Our target today is the leucine-rich repeat-containing protein 51-like protein from Staphylinoidea.

Target sequence: MKCQLEKPADFSFMNFKKLKGTKPDTVHTTRIGTPATGESHKFLTRAVWLNNNRLTDIKYVDIFIESILEFPTALAWLDLSFNNIEEIDLSLLKFTNLRILYLHGNNISDVKELLKLKALKLLKTLTVHGNPVYSKKNYRQYLITMMPQIVNLDFTRITDIERNSATALQRVIE

Starting binder: MKSFKELIKEFLESNGYESVEELYEKLKDVKDLEELYEKLSKIYPEEKAEIVLQDFGAYLWMKQNQ

Everything you hear about structure or binding comes from computation, with effects judged from modelled interfaces; nothing has been measured at the bench.

## Step 1: E47→K

We begin on the binder's helix 4, where a negative side chain becomes a positive one. Versus the parent, meaning the best design so far, the E47→K variant is probably the stronger binder. The contacts don't tell us why. Neither E47 before the change nor K47 after it holds a steady contact with the target. The charge is reversed, but no partner on the target accounts for the gain. K47 is carried forward, and this design becomes the parent.

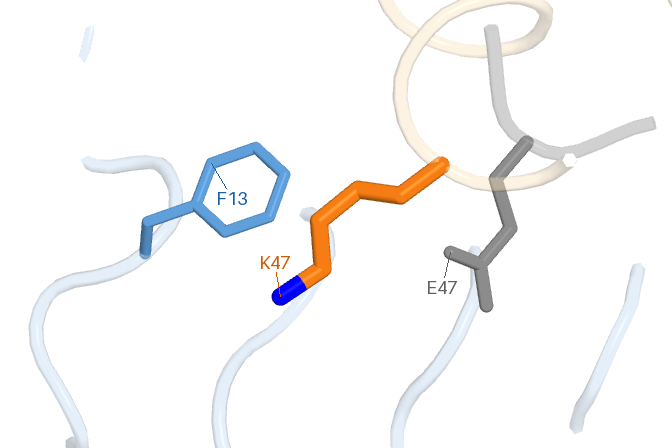
Close-up of E47→K near the target's F13, with the old side chain in gray, the new one in orange and the target in blue. Throughout, dashed lines are the polar contacts of just the one model drawn; the discussion ignores those that don't recur across predictions.

## Step 2: L53→D and W61→L

Both changes are on helix 4. Binding by the L53→D, W61→L variant is predicted to trail that of the parent by a wide margin. In the parent, the binder's L53 packs against the target's F155. W61 does more: its side chain hydrogen-bonds to the backbone of E6 and packs on P8, R46, A47 and W77. In the variant, the model can no longer place the binder with confidence, so there are no new contacts to read. A plausible reason is that aspartate puts a charge where a greasy side chain met an aromatic ring, while leucine is smaller than tryptophan and cannot hydrogen-bond through its side chain. The two changes came together, so we can't divide the blame. The parent stays.

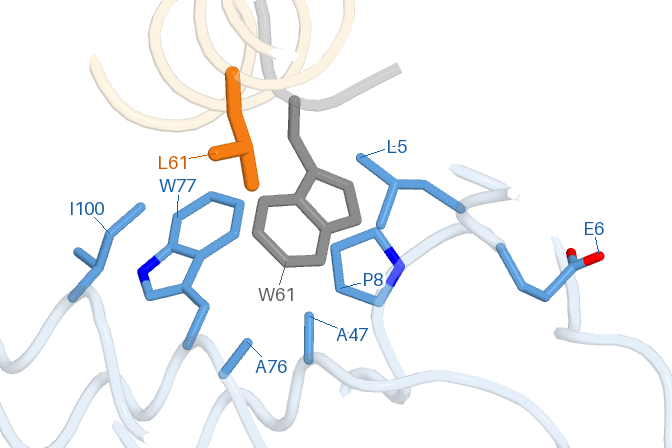
Close-up of W61→L laid onto the earlier design's pose, with the target's L5, E6, P8, A47, A76, W77 and I100.

## Step 3: Q54→E and G57→M

We stay on helix 4. The Q54→E, G57→M variant's engagement with the target likely fades, and drastically. The parent's Q54 hydrogen-bonds to R31, N51 and D79 on the target and packs on W49. G57, one turn further along, only grazes W77. After the changes, no reliable placement survives. Glutamate is about as long as glutamine but carries a negative charge, which probably sits badly beside D79. Methionine is also far bulkier than glycine, so either change, or both, could be responsible. The parent keeps Q54 and G57.

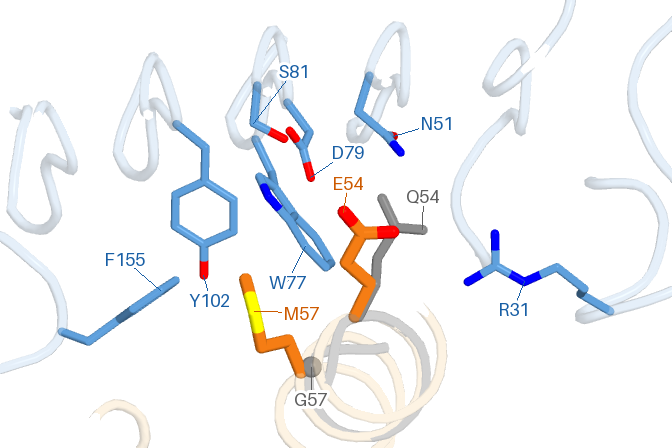
Close-up of Q54→E and G57→M laid onto the earlier design's pose, with the target's R31, N51, W77, D79, S81, Y102 and F155.

## Step 4: E50→M and Q54→V

Here are two neighbors on the same face of helix 4. Bearing the E50→M and Q54→V substitutions, the binder is expected to bind the target far less strongly. E50 packs on the target's F82 in the parent, and Q54 makes the polar contacts we have just met. The model loses its confident pose again. Valine is short and nonpolar, so it cannot replace glutamine's side-chain hydrogen bonds, which is a likely part of the problem. What E50→M adds, we can't say from this pair. The parent is unchanged.

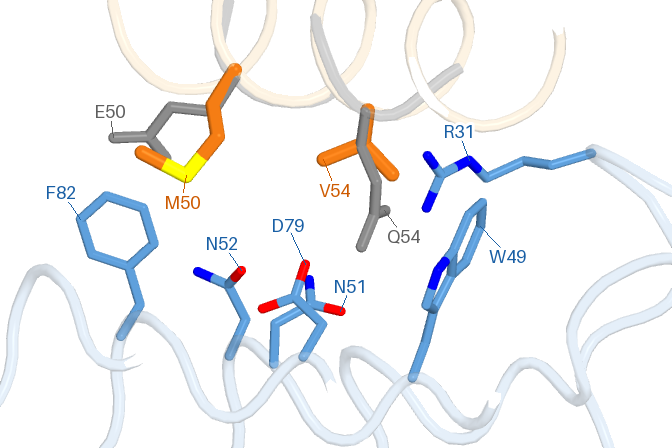
Close-up of E50→M and Q54→V laid onto the earlier design's pose, with the target's R31, W49, N51, N52, D79 and F82.

## Step 5: L33→I

Now we move to helix 3, for a single change between two side chains of equal size. Versus the parent, the L33→I variant is probably the weaker binder. L33 packs on the target's F155, while I33 has no steady contact. Next door, the binder's E34 picks up packing on T156, but that doesn't appear to compensate. The two residues differ only in where they branch, so the likely lesson is that shape matters against this ring, not just greasiness. L33 stays.

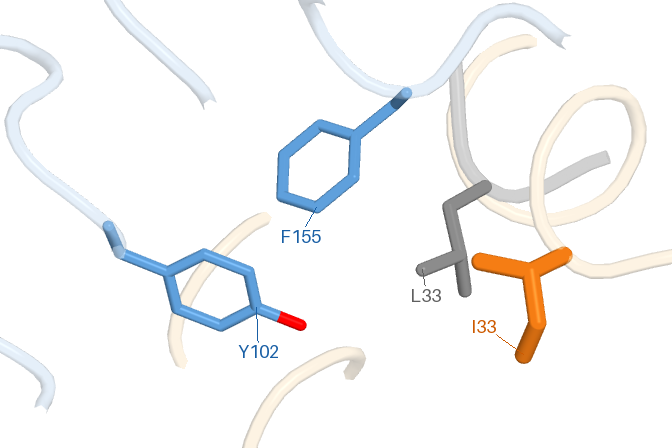
Close-up of L33→I, with the target's Y102 and F155.

## Step 6: Q54→T and A58→M

Back on helix 4, one polar residue is replaced by a shorter one, and a small residue by a long one. Binding by the Q54→T, A58→M variant is predicted to trail that of the parent by a large margin. Q54 has its hydrogen bonds to R31, N51 and D79; A58 packs on W49, which Q54 also touches. With both changed, the modelled pose is no longer trustworthy. Threonine is polar but probably too short to cover the same partners, and methionine may be too large for alanine's place. The pair doesn't separate these ideas. Neither change is kept.

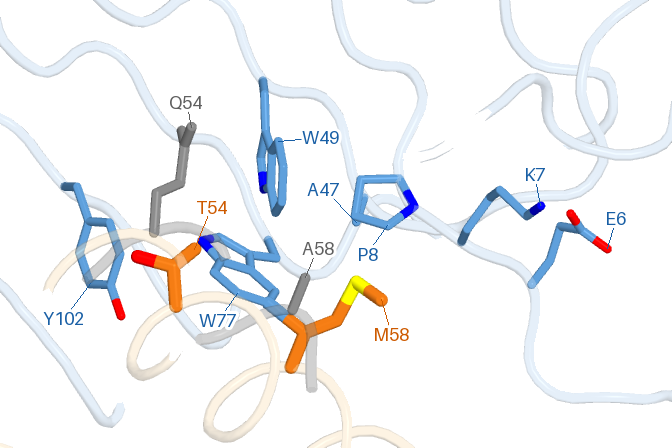
Close-up of Q54→T and A58→M, with the target's E6, K7, P8, A47, W49, W77 and Y102.

## Step 7: W61→I

This time the helix 4 tryptophan changes alone. The W61→I variant's engagement with the target likely fades, and severely. Remember what W61 does: a side-chain hydrogen bond to the backbone of E6, plus packing on P8, R46, A47 and W77. With isoleucine, the confident pose disappears. Isoleucine is greasy, but it is smaller, not aromatic, and unable to make that hydrogen bond. Because nothing else changed, this loss belongs to position 61. The parent keeps its tryptophan.

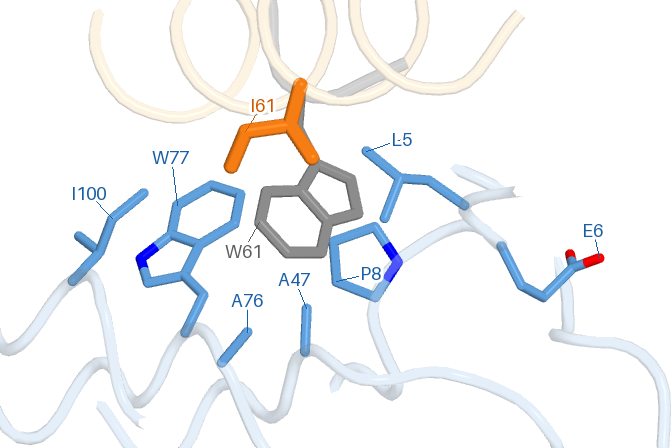
Close-up of W61→I laid onto the earlier design's pose, with the target's L5, E6, P8, A47, A76, W77 and I100.

## Step 8: E34→K and G57→A

One change is on helix 3, the other on helix 4. Bearing the E34→K and G57→A substitutions, the binder is predicted to bind the target more strongly. E34 hydrogen-bonds to the target's T156 in the parent; K34 gives that up and packs on F155 instead. G57 merely brushes W77, whereas A57 packs on it. Alanine's extra methyl group is a modest addition that probably helps fill space beside the tryptophan. We can't tell which change earns the gain, or whether both do. Both are carried forward in the new parent.

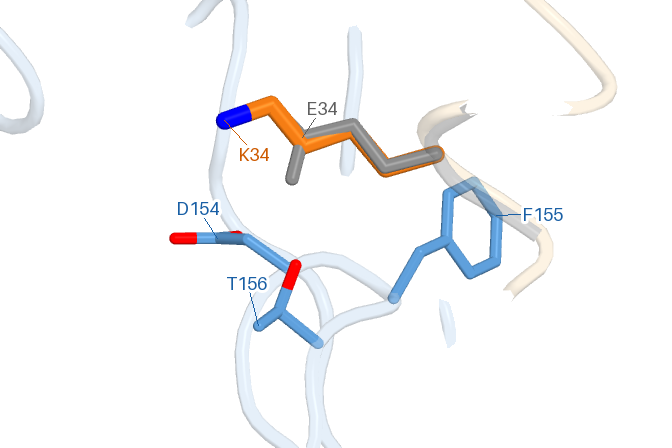
Close-up of E34→K, with the target's D154, F155 and T156.

## Step 9: D32→R and N65→Y

These two positions lie in loops, far apart along the binder's chain. Versus the parent, the D32→R, N65→Y variant is probably a much weaker binder. In the parent, D32 makes light contact with F155 and T156, and N65 with L5. Neither looks like a major anchor, yet the variant has no dependable pose. Both replacements are considerably larger, and D32→R also reverses a charge, so crowding or a charge mismatch may be at work. Which change does the damage remains open. The parent stands.

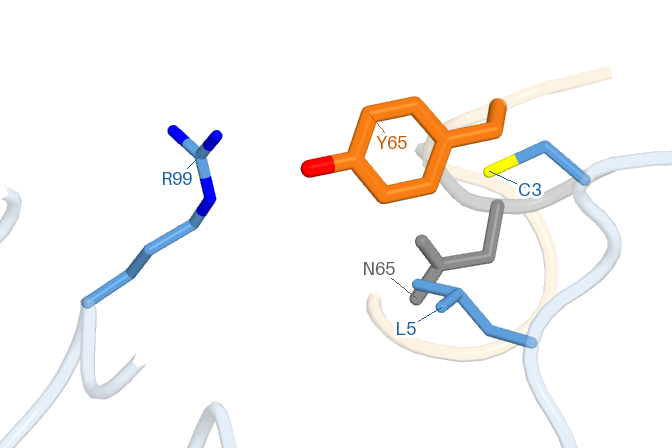
Close-up of N65→Y, with the target's C3, L5 and R99.

## Step 10: E50→I and Q54→W

We return to the E50 and Q54 pair on helix 4. Binding by the E50→I, Q54→W variant is predicted to fall far short of the parent's. Before the change, E50 packs on F82, while Q54 bonds to R31, N51 and D79 and rests on W49. Afterwards, the model offers no placement we can trust. Tryptophan could in principle stack on an aromatic neighbor, but it is much bulkier than glutamine and probably cannot satisfy the same set of polar partners. E50→I may contribute too. Both changes are dropped.

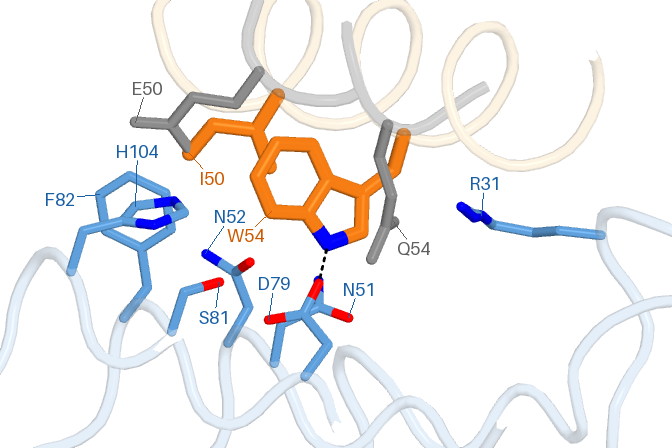
Close-up of E50→I and Q54→W, with the target's R31, N51, N52, D79, S81, F82 and H104.

## Step 11: P45→G and N65→S

Two loop positions change, P45 just ahead of helix 4 and N65 near the end of the chain. The P45→G, N65→S variant's engagement with the target likely intensifies. The contacts do not explain it. Position 45 has no steady contact either way, N65's faint touch on L5 disappears with serine, and K47 loses its packing on F13. On contacts alone, we would see small losses and no gains. So we accept the prediction, leave the cause open, and carry both changes into the new parent.

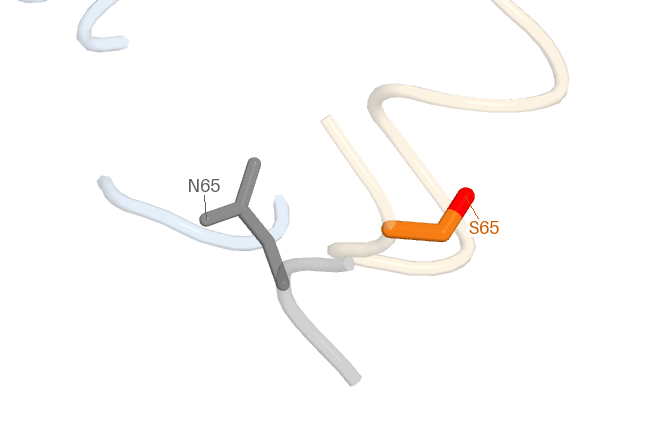
Close-up of N65→S, with the old binder laid onto the new pose and no target residue close enough to be drawn.

## Step 12: Q54→L and M62→A

Both changes are on helix 4. Bearing the Q54→L and M62→A substitutions, the binder is expected to bind the target much less strongly. Q54 still has its hydrogen bonds to R31, N51 and D79, and M62 packs on L5, E6 and K7. The variant has no confident pose. Leucine is similar in bulk to glutamine but lacks its polar group, while alanine is too short to reach as far as methionine. Either loss could matter, and the pair doesn't isolate them. The parent is retained.

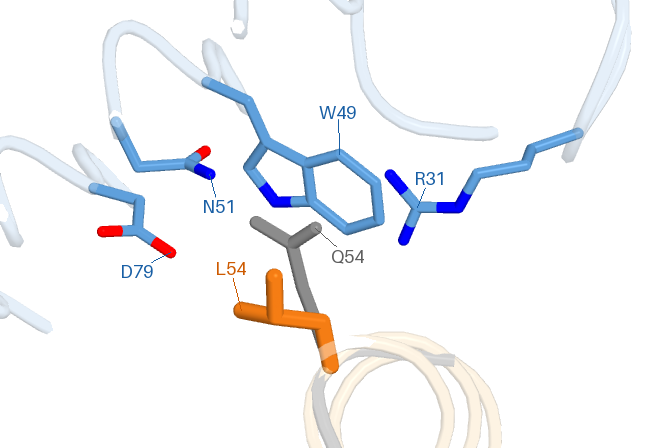
Close-up of Q54→L laid onto the earlier design's pose, with the target's R31, W49, N51 and D79.

## Step 13: E46→Y

This is a single change at the start of helix 4. Versus the parent, the E46→Y variant is probably an equally good binder. Neither glutamate nor tyrosine has a steady contact with the target, so a large change in side chain has little to disturb at the interface. E46 remains in the parent.

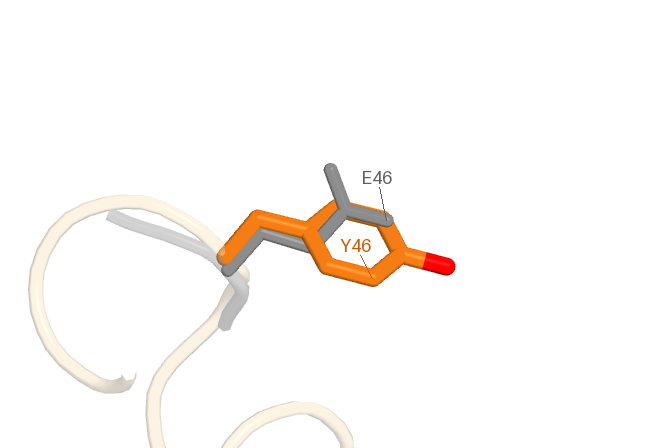
Close-up of E46→Y, with no target residue close enough to be drawn.

## Step 14: A58→S

Position 58 on helix 4 now changes alone. Binding by the A58→S variant is predicted to resemble that of the parent. Alanine packs on W49, and so does serine. The two are close in size, which likely explains why the added hydroxyl group is tolerated. With no clear gain, A58 stays.

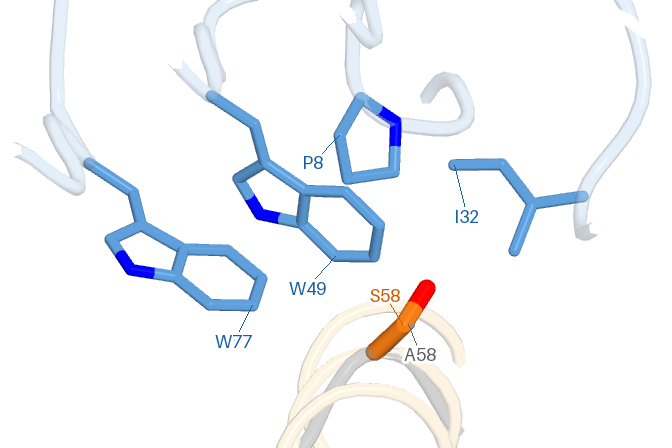
Close-up of A58→S, with the target's P8, I32, W49 and W77.

## Step 15: K9→R and Y44→F

K9 is on helix 1 and Y44 on helix 3. The K9→R, Y44→F variant's engagement with the target likely remains steady. None of the four side chains, old or new, has a steady target contact. The changes are also conservative: one keeps its positive charge, the other its aromatic ring. The parent is unchanged.

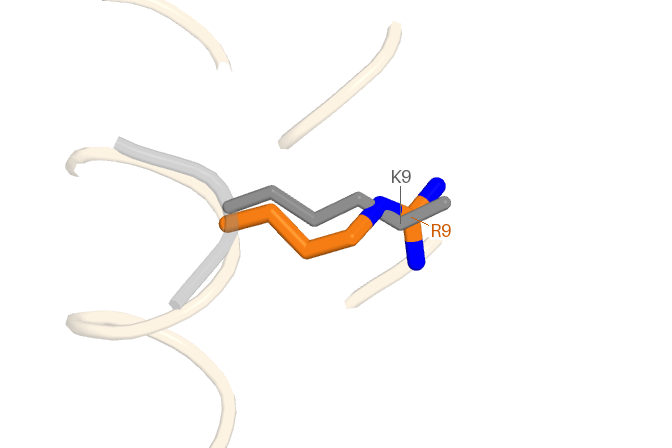
Close-up of K9→R, with no target residue close enough to be drawn.

## Step 16: K9→R and E18→K

The same helix 1 change returns, now with a charge reversal in a loop. Bearing the K9→R and E18→K substitutions, the binder is predicted to bind the target with unchanged strength. Again, neither position has a steady contact before or after, so even reversing the charge at E18 appears to matter little. The parent goes on as it was.

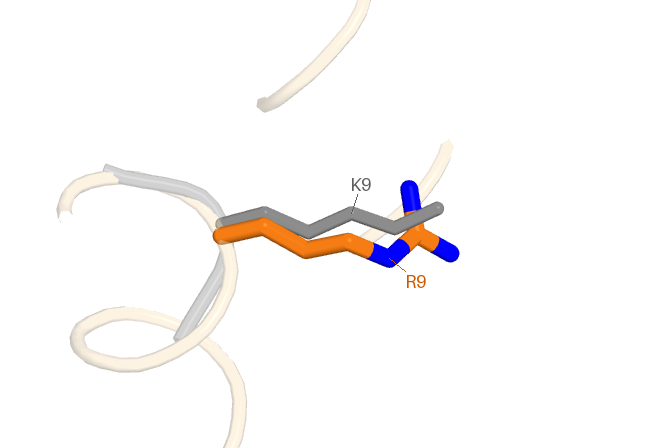
Close-up of K9→R beside E18→K's parent design, with no target residue close enough to be drawn.

## Step 17: D32→N and E50→R

We have a loop position and a helix 4 position. Versus the parent, the D32→N, E50→R variant is probably the weaker binder. D32 hydrogen-bonds to T156 in this parent; N32 only skims F155 and T156. R50 still packs on F82, as E50 did. Elsewhere, Q54 loses its hydrogen bond to D79, and W61 its packing on A76. Losing aspartate's charge may weaken the hold on T156, but the two changes can't be separated. Neither is kept.

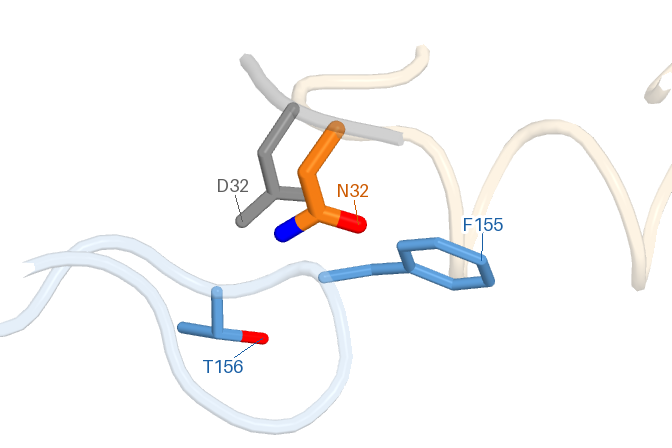
Close-up of D32→N, with the target's F155 and T156.

## Step 18: K34→F and D55→Q

One change is on helix 3, the other on helix 4. Binding by the K34→F, D55→Q variant is predicted to trail that of the parent. F34 still packs on F155 and gains a hydrogen bond between its backbone and that of F155. Q55, however, has no steady contact, where D55 formed a salt bridge with R31. Glutamine has no charge to offer R31, so that loss plausibly outweighs the gain, though the pairing leaves some doubt. The parent stays.

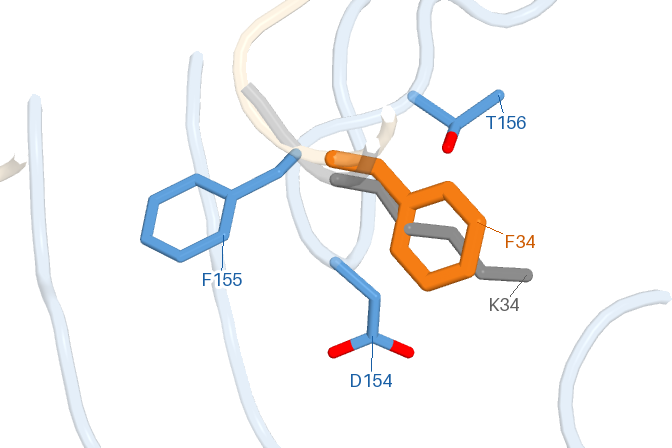
Close-up of K34→F, with the target's D154, F155 and T156.

## Where we end up

The best design is the parent from step 11, carrying E34→K, P45→G, E47→K, G57→A and N65→S. It is predicted to bind far more strongly than the starting binder.

Final binder: MKSFKELIKEFLESNGYESVEELYEKLKDVKDLKELYEKLSKIYGEKKAEIVLQDFAAYLWMKQSQ

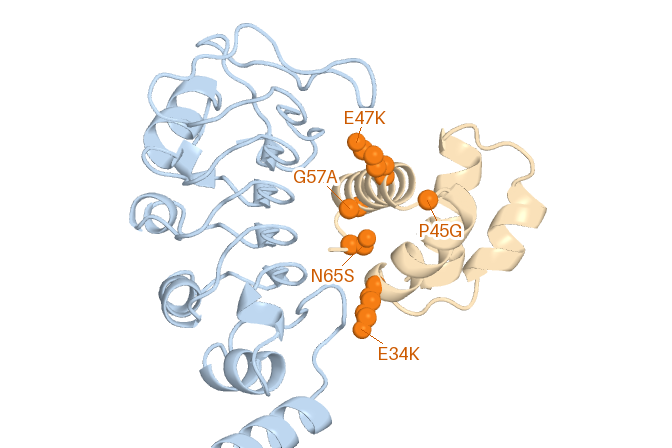
The whole final complex, with the target in pale blue, the binder in pale orange and the side chains that differ from the start as orange spheres.

## What this target wants from a binder

The predictions favor a helix 4 that presents a large aromatic at 61, with tryptophan reaching E6's backbone and the surrounding P8, R46, A47 and W77. Isoleucine alone was enough to lose the pose.

At 54, they favor glutamine, which is long, polar and uncharged, facing R31, N51, D79 and W49. Glutamate, valine, threonine, tryptophan and leucine all did far worse, though always alongside another change.

Beside W49 and W77, small residues look best: alanine or serine at 58, and alanine at 57. Methionine at either is suspect, but was only tried together with a change at Q54.

For F155, leucine at 33 is favored over isoleucine, and leucine at 53 looks sensible. Lysine at 34 also packs there. Keeping aspartate at 55 for R31, aspartate at 32 for T156 and methionine at 62 for L5, E6 and K7 is prudent, though none was tested alone.

Away from the interface, positions 9, 18, 44 and 46 seem tolerant. Yet 45 and 47 remind us that predicted gains can arise where contacts offer no explanation.